The target is a bacterial 5-formyltetrahydrofolate cyclo-ligase.

Target sequence: MKKEVLLKSEEKKALRLFFKEKRRKISLKRREIAEKHLLDDLYPSLIGYGAVLSFASFGDEINMWPLNEILCNEGRLILPRIEDDTISIYHVKDIQKDLVESSYRILEPDPKKTKKHSVLNIHCALVPALGFDEYNHRLGYGMGHFDRFIFELENSITVGVGFKEQFVGDPLPVEEHDKKLDHVILF

Starting minibinder sequence: MSKAIIAEARSVGRRLRKMIRDYEETGDPNDPDLPFIIVNLRQLKREFKEDGGEFNQELVELFQDLADKLEKGEIGEITDDSVDRWFRLLRKQ

Predicted complex (target, then binder):
């Protein structure tokens, strides 16, 4: 591994720890305010799209479930599932019945109860991260599967969603194969 | 004014300029970026208003005016001069 690549990997590792801790410390009251702003501001921006790829918030992530419930009731909710080396996406018609818990304790569509959706037929994708910068780079969780999946979203506008506390003023350490998001909206 | 808020405003301003120039080339008012830029404009208005800086009021008024125009589908009424003014005002921060 080149010395420069190793240093960026170590910097990313340190930044992930920093943002995980920073996100963990966000108070309940602050989270409730962010949740309300997410519904008031983000949901109207999605009206022009049929199917929307969202994410199944877990842990200290911004809570997408109120938005996911609305999208689901409108028949527009698509959620991801990790399948070995790849990510597949599924149309979720009933959040109460259609989801199962993964080995990482993240809710995923049950492939026996949901219809697989074509990645090429998603035109709006809401994307999680640990951090975002001014150039719409994101710092992911370090697993790699989602980073590769974002490149498959050829027909989508990609929108990073998180807390304002996840924004950095300085550019994130990125490698040449990292993809920029089209938009970042923080609450 | 914090470094992060200024950086956020620069990011949105670059996106707005790209959208305006795309419209000038194509004449197509249906830009898929439009709804998200409107959200960013409203967020910037709120942030700069809450900061209370002397030059912030001009930016707050500019963000509101641009958001109103975009919401009405009036993208053709927004010019490079508006975006030049945006960055000029940011430099005063």
């Amino acid at each position: 591994m080149k010395k420069e690549v190793l240093l960026k990997s170590e910097e990313k590792k340190a930044l992930r720890l920093f943002f995980k801790e920073k996100r963990r410390k966000i108070s309940l009251k602050r989270r409730e305010i962010a949740e309300k702003h997410l519904l008031d501001d983000l949901y109207p921006s999605l009206i022009g799209y049929g199917a929307v790829l969202s994410f199944a918030s877990f842990g200290d992530e911004i809570n997408m479930w109120p938005l996911n419930e609305i999208l689901c009731n409108e028949g527009r909710l698509i959620l991801p599932r990790i399948e070995d080396d790849t990510i597949s996406i599924y149309h979720v018609k009933d959040i109460q019945k259609d989801l199962v818990e993964s080995s990482y304790r993240i809710l995923e569509p049950d492939p026996k109860k949901t219809k697989k959706h074509s990645v090429l037929n998603i035109h709006c994708a809401l994307v999680p991260a640990l951090g975002f910068d001014e150039y719409n780079h994101r710092l992911g969780y370090g697993m790699g599967h989602f980073d590769r999946f974002i490149f498959e979203l050829e027909n989508s506008i990609t929108v990073g969603v998180g807390f304002k506390e996840q924004f950095v003023g300085d550019p994130l350490p990125v490698e040449e194969h990292d993809k920029k998001l089209d938009h970042v909206i923080l609450f | 004014m914090s470094k992060a808020i200024i950086a956020e405003a620069r990011s949105v301003g670059r996106r707005l300029r790209k959208m305006i120039r795309d419209y000038e080339e194509t004449g197509d008012p249906n830009d898929p970026d439009l709804p998200f830029i409107i959200v960013n404009l409203r967020q910037l208005k709120r942030e700069f208003k809450e900061d209370g800086g002397e030059f912030n009021q001009e930016l707050v008024e500019l963000f509101q005016d641009l958001a109103d125009k975009l919401e009405k589908g009036e993208i053709g009424e927004i010019t490079d001069d508006s975006v030049d003014r945006w960055f000029r005002l940011l430099r005063k921060q």

All structures and binding effects described here were computed, not measured.

## Candidate 1: positions 32 and 33

With serine in place of the binder's Pro32 and tyrosine in place of Asp33, predicted binding was weaker. Serine preserved the loop's backbone hydrogen bond to target Tyr49 and its contact with Ile157. Tyrosine also leaned against Ile157, but gave up the aspartate's hydrogen bond to target His183. That loss, or the removal of proline's rigidity just before the second helix, may have been responsible.

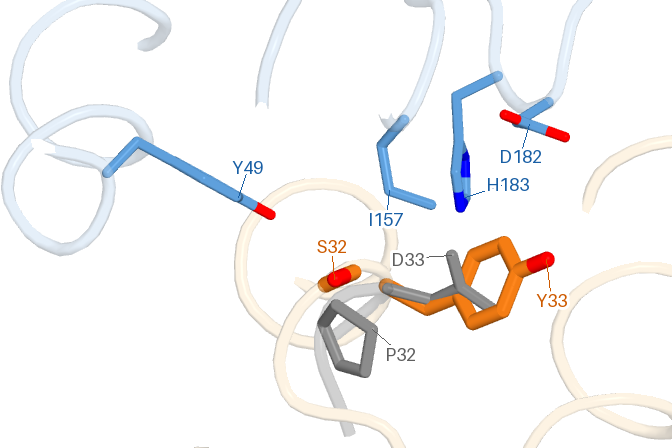
Serine replacing Pro32 and tyrosine replacing Asp33 near target Tyr49, Ile157 and His183, with old side chains gray, new ones orange and target residues blue. Here and below, any dashes link polar atoms that lie close in one sampled model; only those that persist from model to model count as bonds in the text.

## Candidate 2: positions 14 and 15

Lysine in place of Arg14 and tyrosine in place of Arg15, both in the binder's first helix, were predicted to impair binding. Arg14 had formed a salt bridge and a backbone hydrogen bond with target Glu134 while resting against Tyr135; lysine kept only the salt bridge. Tyr15 touched target His183 without the arginine's hydrogen bonds to that residue and the Asp182 backbone. New contacts along the binder's second helix apparently did not offset these losses and others at binder Glu8 and Gln43.

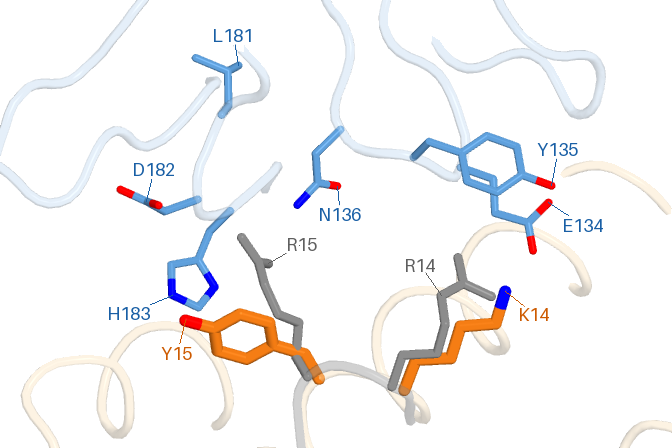
Lysine replacing Arg14 and tyrosine replacing Arg15 beside target Glu134, Tyr135, Asp182 and His183.

## Candidate 3: positions 36 and 46

Glycine in place of Phe36, with threonine in place of Arg46, was expected to reduce affinity greatly. No reliable binding arrangement emerged. In the starting design, Phe36 reached from the second helix into a largely hydrophobic target patch that included Leu46, Tyr49, Ile157, Val159 and Ile185, while Arg46 paired with target Asp41. Glycine had no side chain to cover the patch, and threonine had no charge to offer the aspartate.

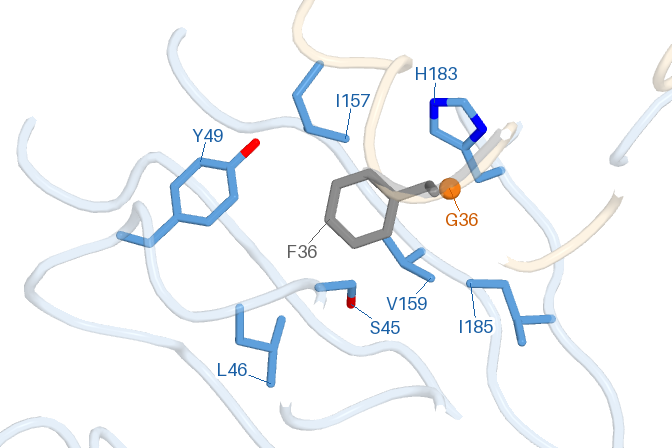
Glycine replacing Phe36, overlaid on the earlier design's pose, with target Tyr49, Ile157, Val159 and Ile185.

## Candidate 4: positions 11 and 46

A candidate with isoleucine in place of Ser11 and glutamate in place of Arg46 was expected to be a much weaker binder. Isoleucine touched target Glu134, Tyr135 and Asn136 but lacked serine's hydrogen bond to the Glu134 backbone. Binder Arg14, a helical turn away, lost its salt bridge to Glu134, suggesting crowding. Glu46 found no lasting partner, as might be expected of an acid put where arginine had paired with target Asp41.

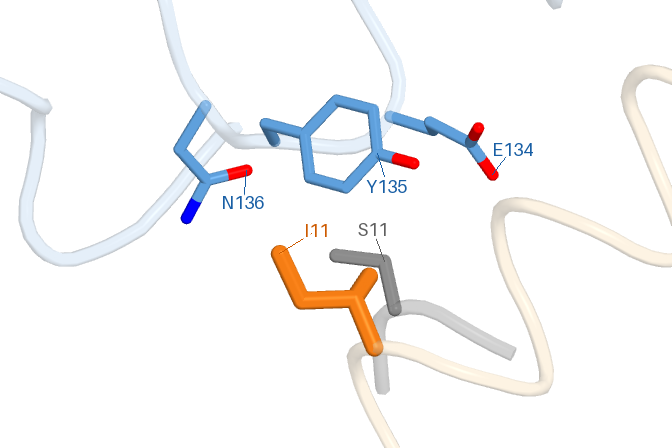
Isoleucine replacing Ser11 beside target Glu134, Tyr135 and Asn136.

## Candidate 5: positions 11 and 15

Predicted binding was also much weaker with isoleucine in place of Ser11 and lysine in place of Arg15. Lysine still hydrogen-bonded to target His183 but no longer engaged Asp182. Around target Glu134, the serine's hydrogen bond disappeared, as did the salt bridge from binder Arg10 and the backbone hydrogen bond from Arg14. Both isoleucine candidates thus disturbed this site, hinting that a branched side chain at position 11 obstructed the neighboring arginines.

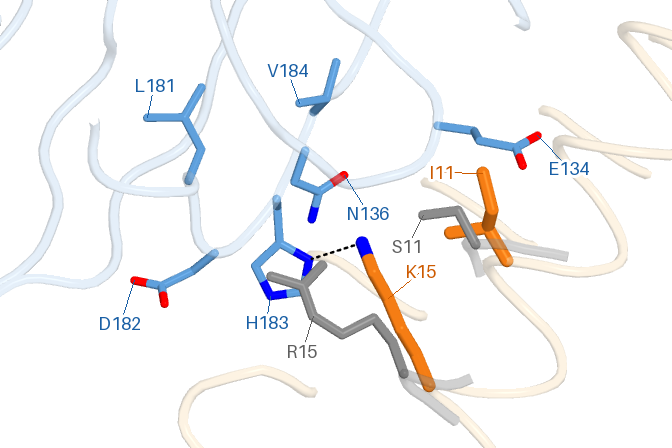
Isoleucine replacing Ser11 and lysine replacing Arg15 near target Glu134, Asp182 and His183.

## Candidate 6: positions 36 and 43

Tyrosine in place of Phe36 and methionine in place of Gln43 were predicted to impair binding severely. The tyrosine hydrogen-bonded to target Tyr49 but lost touch with Leu46 and Ile185, and the bond from the binder's Pro32 backbone to Tyr49 vanished. Methionine lay against target Leu186 without glutamine's hydrogen bond to that strand's backbone. Binder Glu8 also lost its salt bridge to target Lys164. Either a hydroxyl in the hydrophobic patch or the missing strand bond could have been costly.

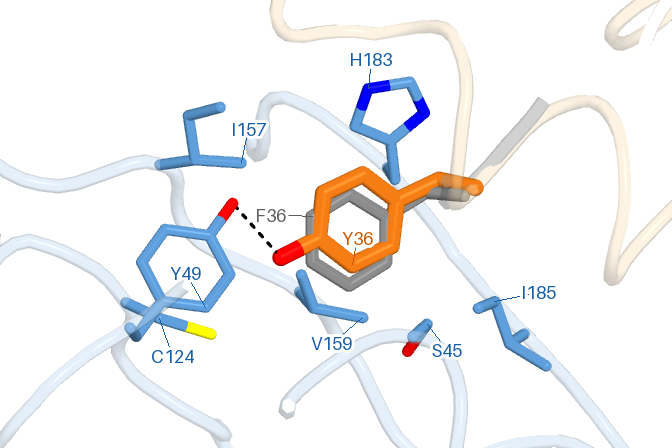
Tyrosine replacing Phe36 among target Tyr49, Ile157, Val159, His183 and Ile185.

## Candidate 7: positions 33 and 39

For glutamine in place of Asp33 and lysine in place of Val39, predicted binding was sharply reduced. The complex could not be modelled with confidence. Asp33 had hydrogen-bonded to target His183, and Val39 had fitted against target Asp41 and Ile185. Although lysine might in principle pair with Asp41, its long, charged side chain was probably a poor substitute for valine beside Ile185. The glutamine could also have contributed.

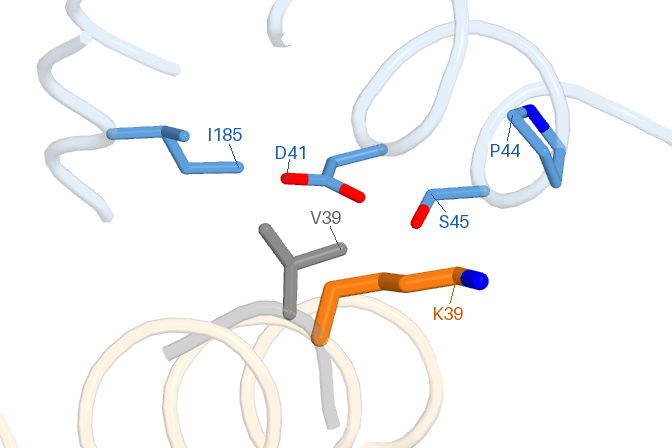
Lysine replacing Val39 near target Asp41, Ser45 and Ile185.

## Candidate 8: positions 40 and 46

Phenylalanine in place of Asn40, together with asparagine in place of Arg46, was expected to reduce affinity drastically. Again the binder's placement was uncertain. Asn40 had only grazed target Val184 and Ile185, but so light a contact did not guarantee room for an aromatic ring. Asparagine at position 46 also removed the charge that had paired with target Asp41.

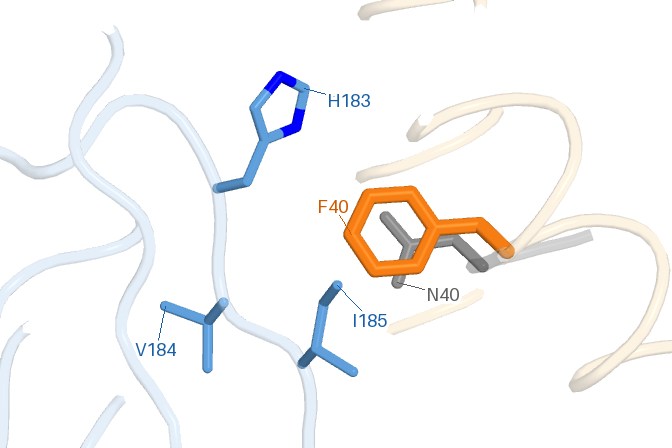
Phenylalanine replacing Asn40 beside target His183, Val184 and Ile185.

## Candidate 9: positions 14 and 32

With phenylalanine in place of Arg14 and isoleucine in place of Pro32, the design was expected to be a weaker binder. The ring could not reproduce arginine's polar bonds to target Glu134 and made no persistent contact, while neighboring Arg15 let go of target Asp182. Ile32 still met target Ile157, but the backbone hydrogen bond to Tyr49 was gone. Both mutations had sacrificed polar interactions with no evident return.

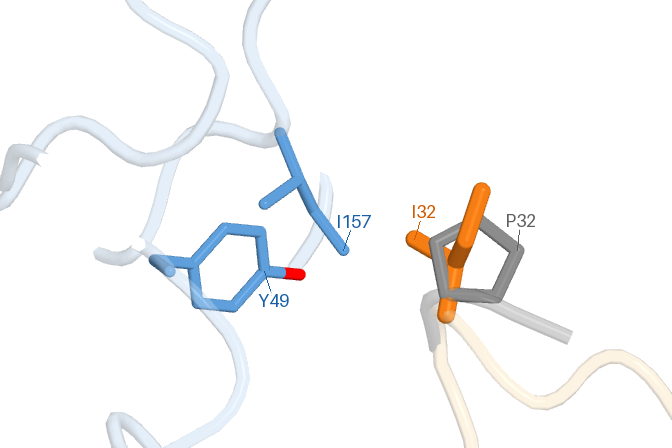
Isoleucine replacing Pro32 next to target Tyr49 and Ile157.

## Candidate 10: positions 8 and 36

Predicted binding was far weaker with aspartate in place of Glu8 and glutamine in place of Phe36. Aspartate retained the charge but, perhaps for lack of reach, lost the salt bridge to target Lys164 and the contact with Phe167. Polar Gln36 touched only target His183, abandoning the hydrophobic residues. The binder shifted, gaining contacts around Pro32, Pro35 and Ile38 while its Ala7 and Arg10 lost interactions with target Glu134.

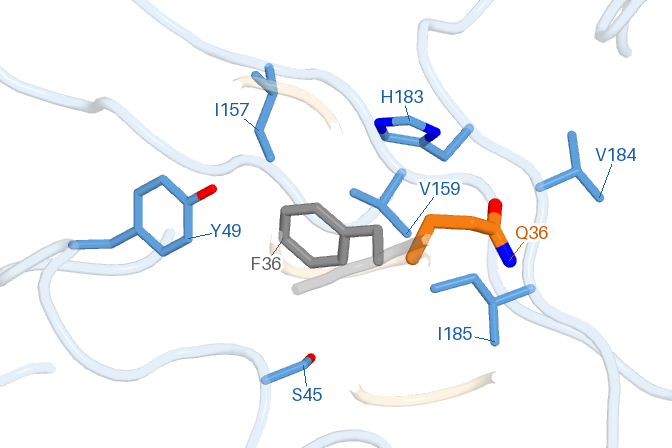
Glutamine replacing Phe36 near target Tyr49, Ile157, Val159, His183 and Ile185.

## Candidate 11: positions 4 and 14

Lysine in place of Ala4 and asparagine in place of Arg14 were predicted to impair binding. Lys4 kept the contact with target Phe167 and added a hydrogen bond to its backbone, but brought a positive charge close to target Lys22. Short, neutral Asn14 held no stable contact with the target. Losing the arginine's grip on Glu134 was a plausible cause, possibly compounded by repulsion between the lysines.

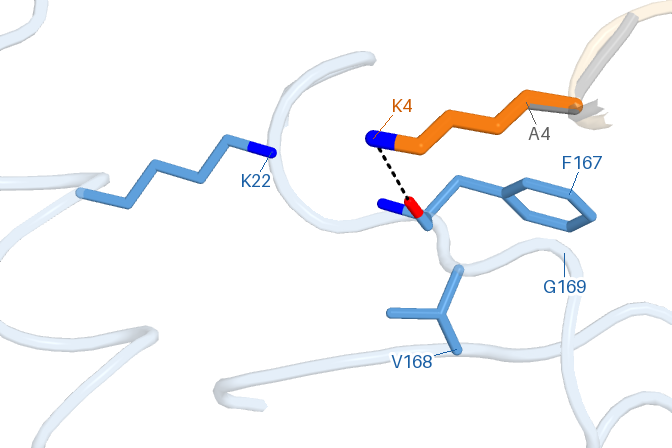
Lysine replacing Ala4 near target Lys22 and Phe167.

## Candidate 12: positions 15 and 36

With valine in place of Arg15 and isoleucine in place of Phe36, predicted binding was stronger. Valine merely brushed target Asn136, Asp182 and His183, forgoing the arginine's hydrogen bonds. Isoleucine covered less of the target than phenylalanine had, but stayed against Val159, His183 and Ile185. The contacts alone did not explain the gain; smaller nonpolar side chains may have let the helices settle more comfortably. Evidently the bonds from Arg15 were dispensable in this combination. Both mutations were carried forward in the new running best.

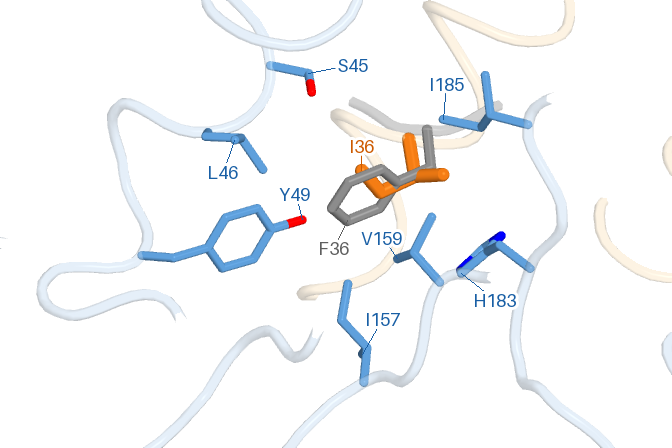
Isoleucine replacing Phe36 with target Tyr49, Ile157, Val159, His183 and Ile185.

## Candidate 13: positions 14 and 47

Lysine in place of Arg14 and aspartate in place of Glu47 were expected to reduce affinity relative to the new running best. Both mutations conserved charge, yet lysine made only glancing contact with target Glu134 and Tyr135. Asp47, in the second helix, kept the salt bridge to target Lys164 but no longer lay closely against it. As in candidate 2, lysine seemed unable to stand in for arginine's broad, hydrogen-bonding guanidinium group.

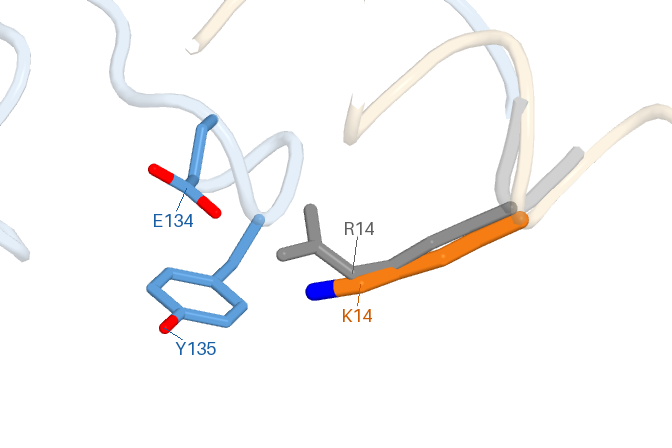
Lysine replacing Arg14 beside target Glu134 and Tyr135.

## Candidate 14: positions 4 and 47

Predicted binding was essentially unchanged by leucine in place of Ala4 and tyrosine in place of Glu47. Leucine extended the contact with target Phe167 to Val168. Tyrosine stayed against target Lys164, exchanging the salt bridge for a hydrogen bond. Both positions may have been tolerant, or a gain at one may have cancelled a loss at the other. Neither mutation was kept.

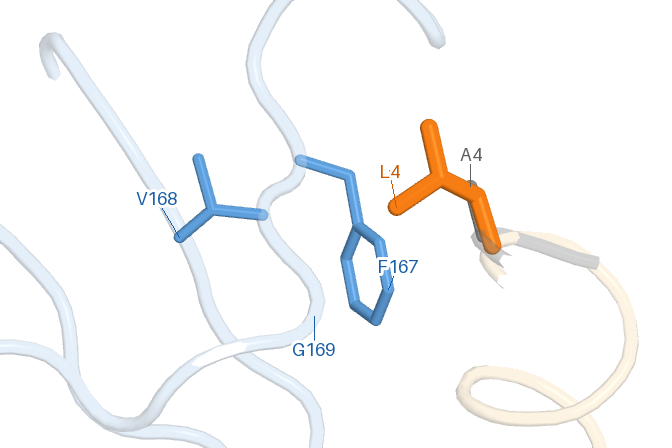
Leucine replacing Ala4 beside target Phe167 and Val168.

## Candidate 15: positions 46 and 47

Glutamine in place of Arg46 and serine in place of Glu47 gave what was expected to be a weaker binder. The salt bridges from these positions to target Asp41 and Lys164 disappeared: glutamine found no regular partner, and serine scarcely reached the lysine. Binder Pro32 also slipped away from target Ile157. The result suggested that this end of the second helix benefited from complementary charges, without showing which mattered more.

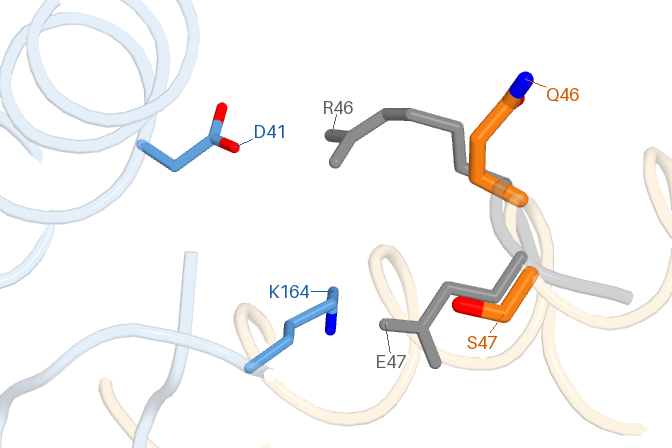
Glutamine replacing Arg46 and serine replacing Glu47 near target Asp41 and Lys164.

## Candidate 16: positions 4 and 11

Aspartate in place of Ala4 and glycine in place of Ser11 were predicted to improve binding. Aspartate maintained the contact with target Phe167. Glycine only skimmed target Glu134, surrendering the serine's hydrogen bonds to that residue's backbone and to Asn136. No new bond at either position accounted for the gain. Glycine may have allowed a closer approach, consistent with the trouble seen with isoleucine, and aspartate may have suited the vicinity of target Lys22. The pair joined Val15 and Ile36 in the running best.

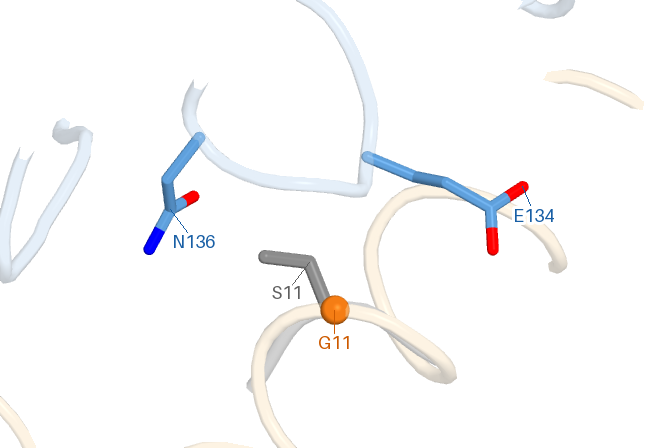
Glycine replacing Ser11 beside target Glu134 and Asn136.

## Candidate 17: positions 8 and 36

With aspartate in place of Glu8 and asparagine in place of Ile36, predicted binding was greatly reduced. No dependable model of the complex was obtained. Much as in candidate 10, the mutations shortened the acid that had reached target Lys164 and put a polar amide where a nonpolar side chain had met target Val159 and Ile185. Their separate costs remained unresolved.

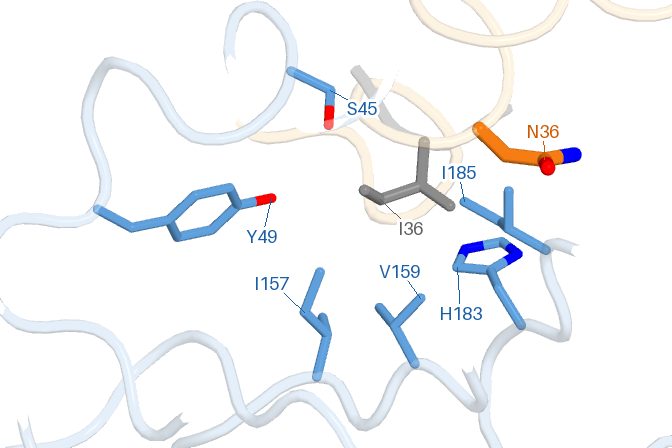
Asparagine replacing Ile36 near target Val159, His183 and Ile185.

## What the predictions favored

Candidate 16 was the best overall, with a confidently modelled interface and stronger predicted binding than the starting design. It carried aspartate in place of Ala4, glycine in place of Ser11, valine in place of Arg15 and isoleucine in place of Phe36.

Final sequence: MSKDIIAEARGVGRVLRKMIRDYEETGDPNDPDLPIIIVNLRQLKREFKEDGGEFNQELVELFQDLADKLEKGEIGEITDDSVDRWFRLLRKQ

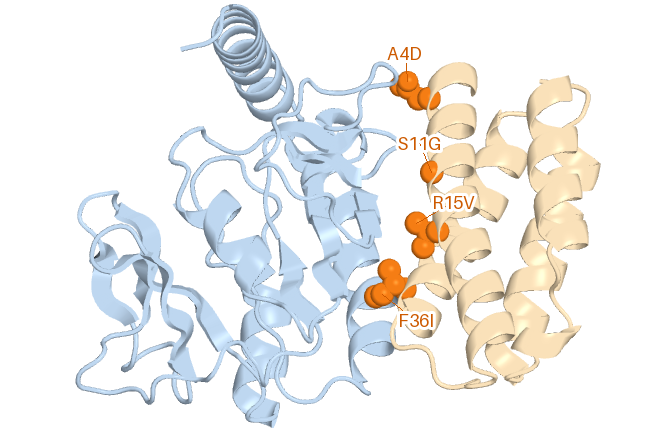
The final complex, with the target pale blue, the binder pale orange and side chains that differ from the start shown as orange spheres.

Because mutations always came in pairs, preferences at single positions were inferences. Along the binder's first helix, the predictions favored Arg10 and especially Arg14 facing target Glu134, a minimal side chain at position 11, and the full length of Glu8 reaching target Lys164 and Phe167. Valine sufficed at position 15. Position 4, beside target Phe167, accepted alanine, leucine or aspartate.

Along the second helix, they favored nonpolar Ile36 and Val39 over the target patch around Val159 and Ile185. Hydrogen bonds flanked this core, from the binder's Pro32 backbone to target Tyr49, from Asp33 to His183, and from Gln43 to the Leu186 backbone. Position 47 suited a long partner for target Lys164, either glutamate or tyrosine. Arg46 appeared worth keeping, since every candidate replacing it fared worse, although its salt bridge to target Asp41 was absent from the final model.

The predictions argued against glycine or polar groups at binder position 36, bulk at 11 or 40, lysine at 4 or 39, a shortened acid at 8, and any tested substitute for Arg14. Overall, they favored a compact hydrophobic core bordered by well-placed charges, even at the price of some hydrogen bonds.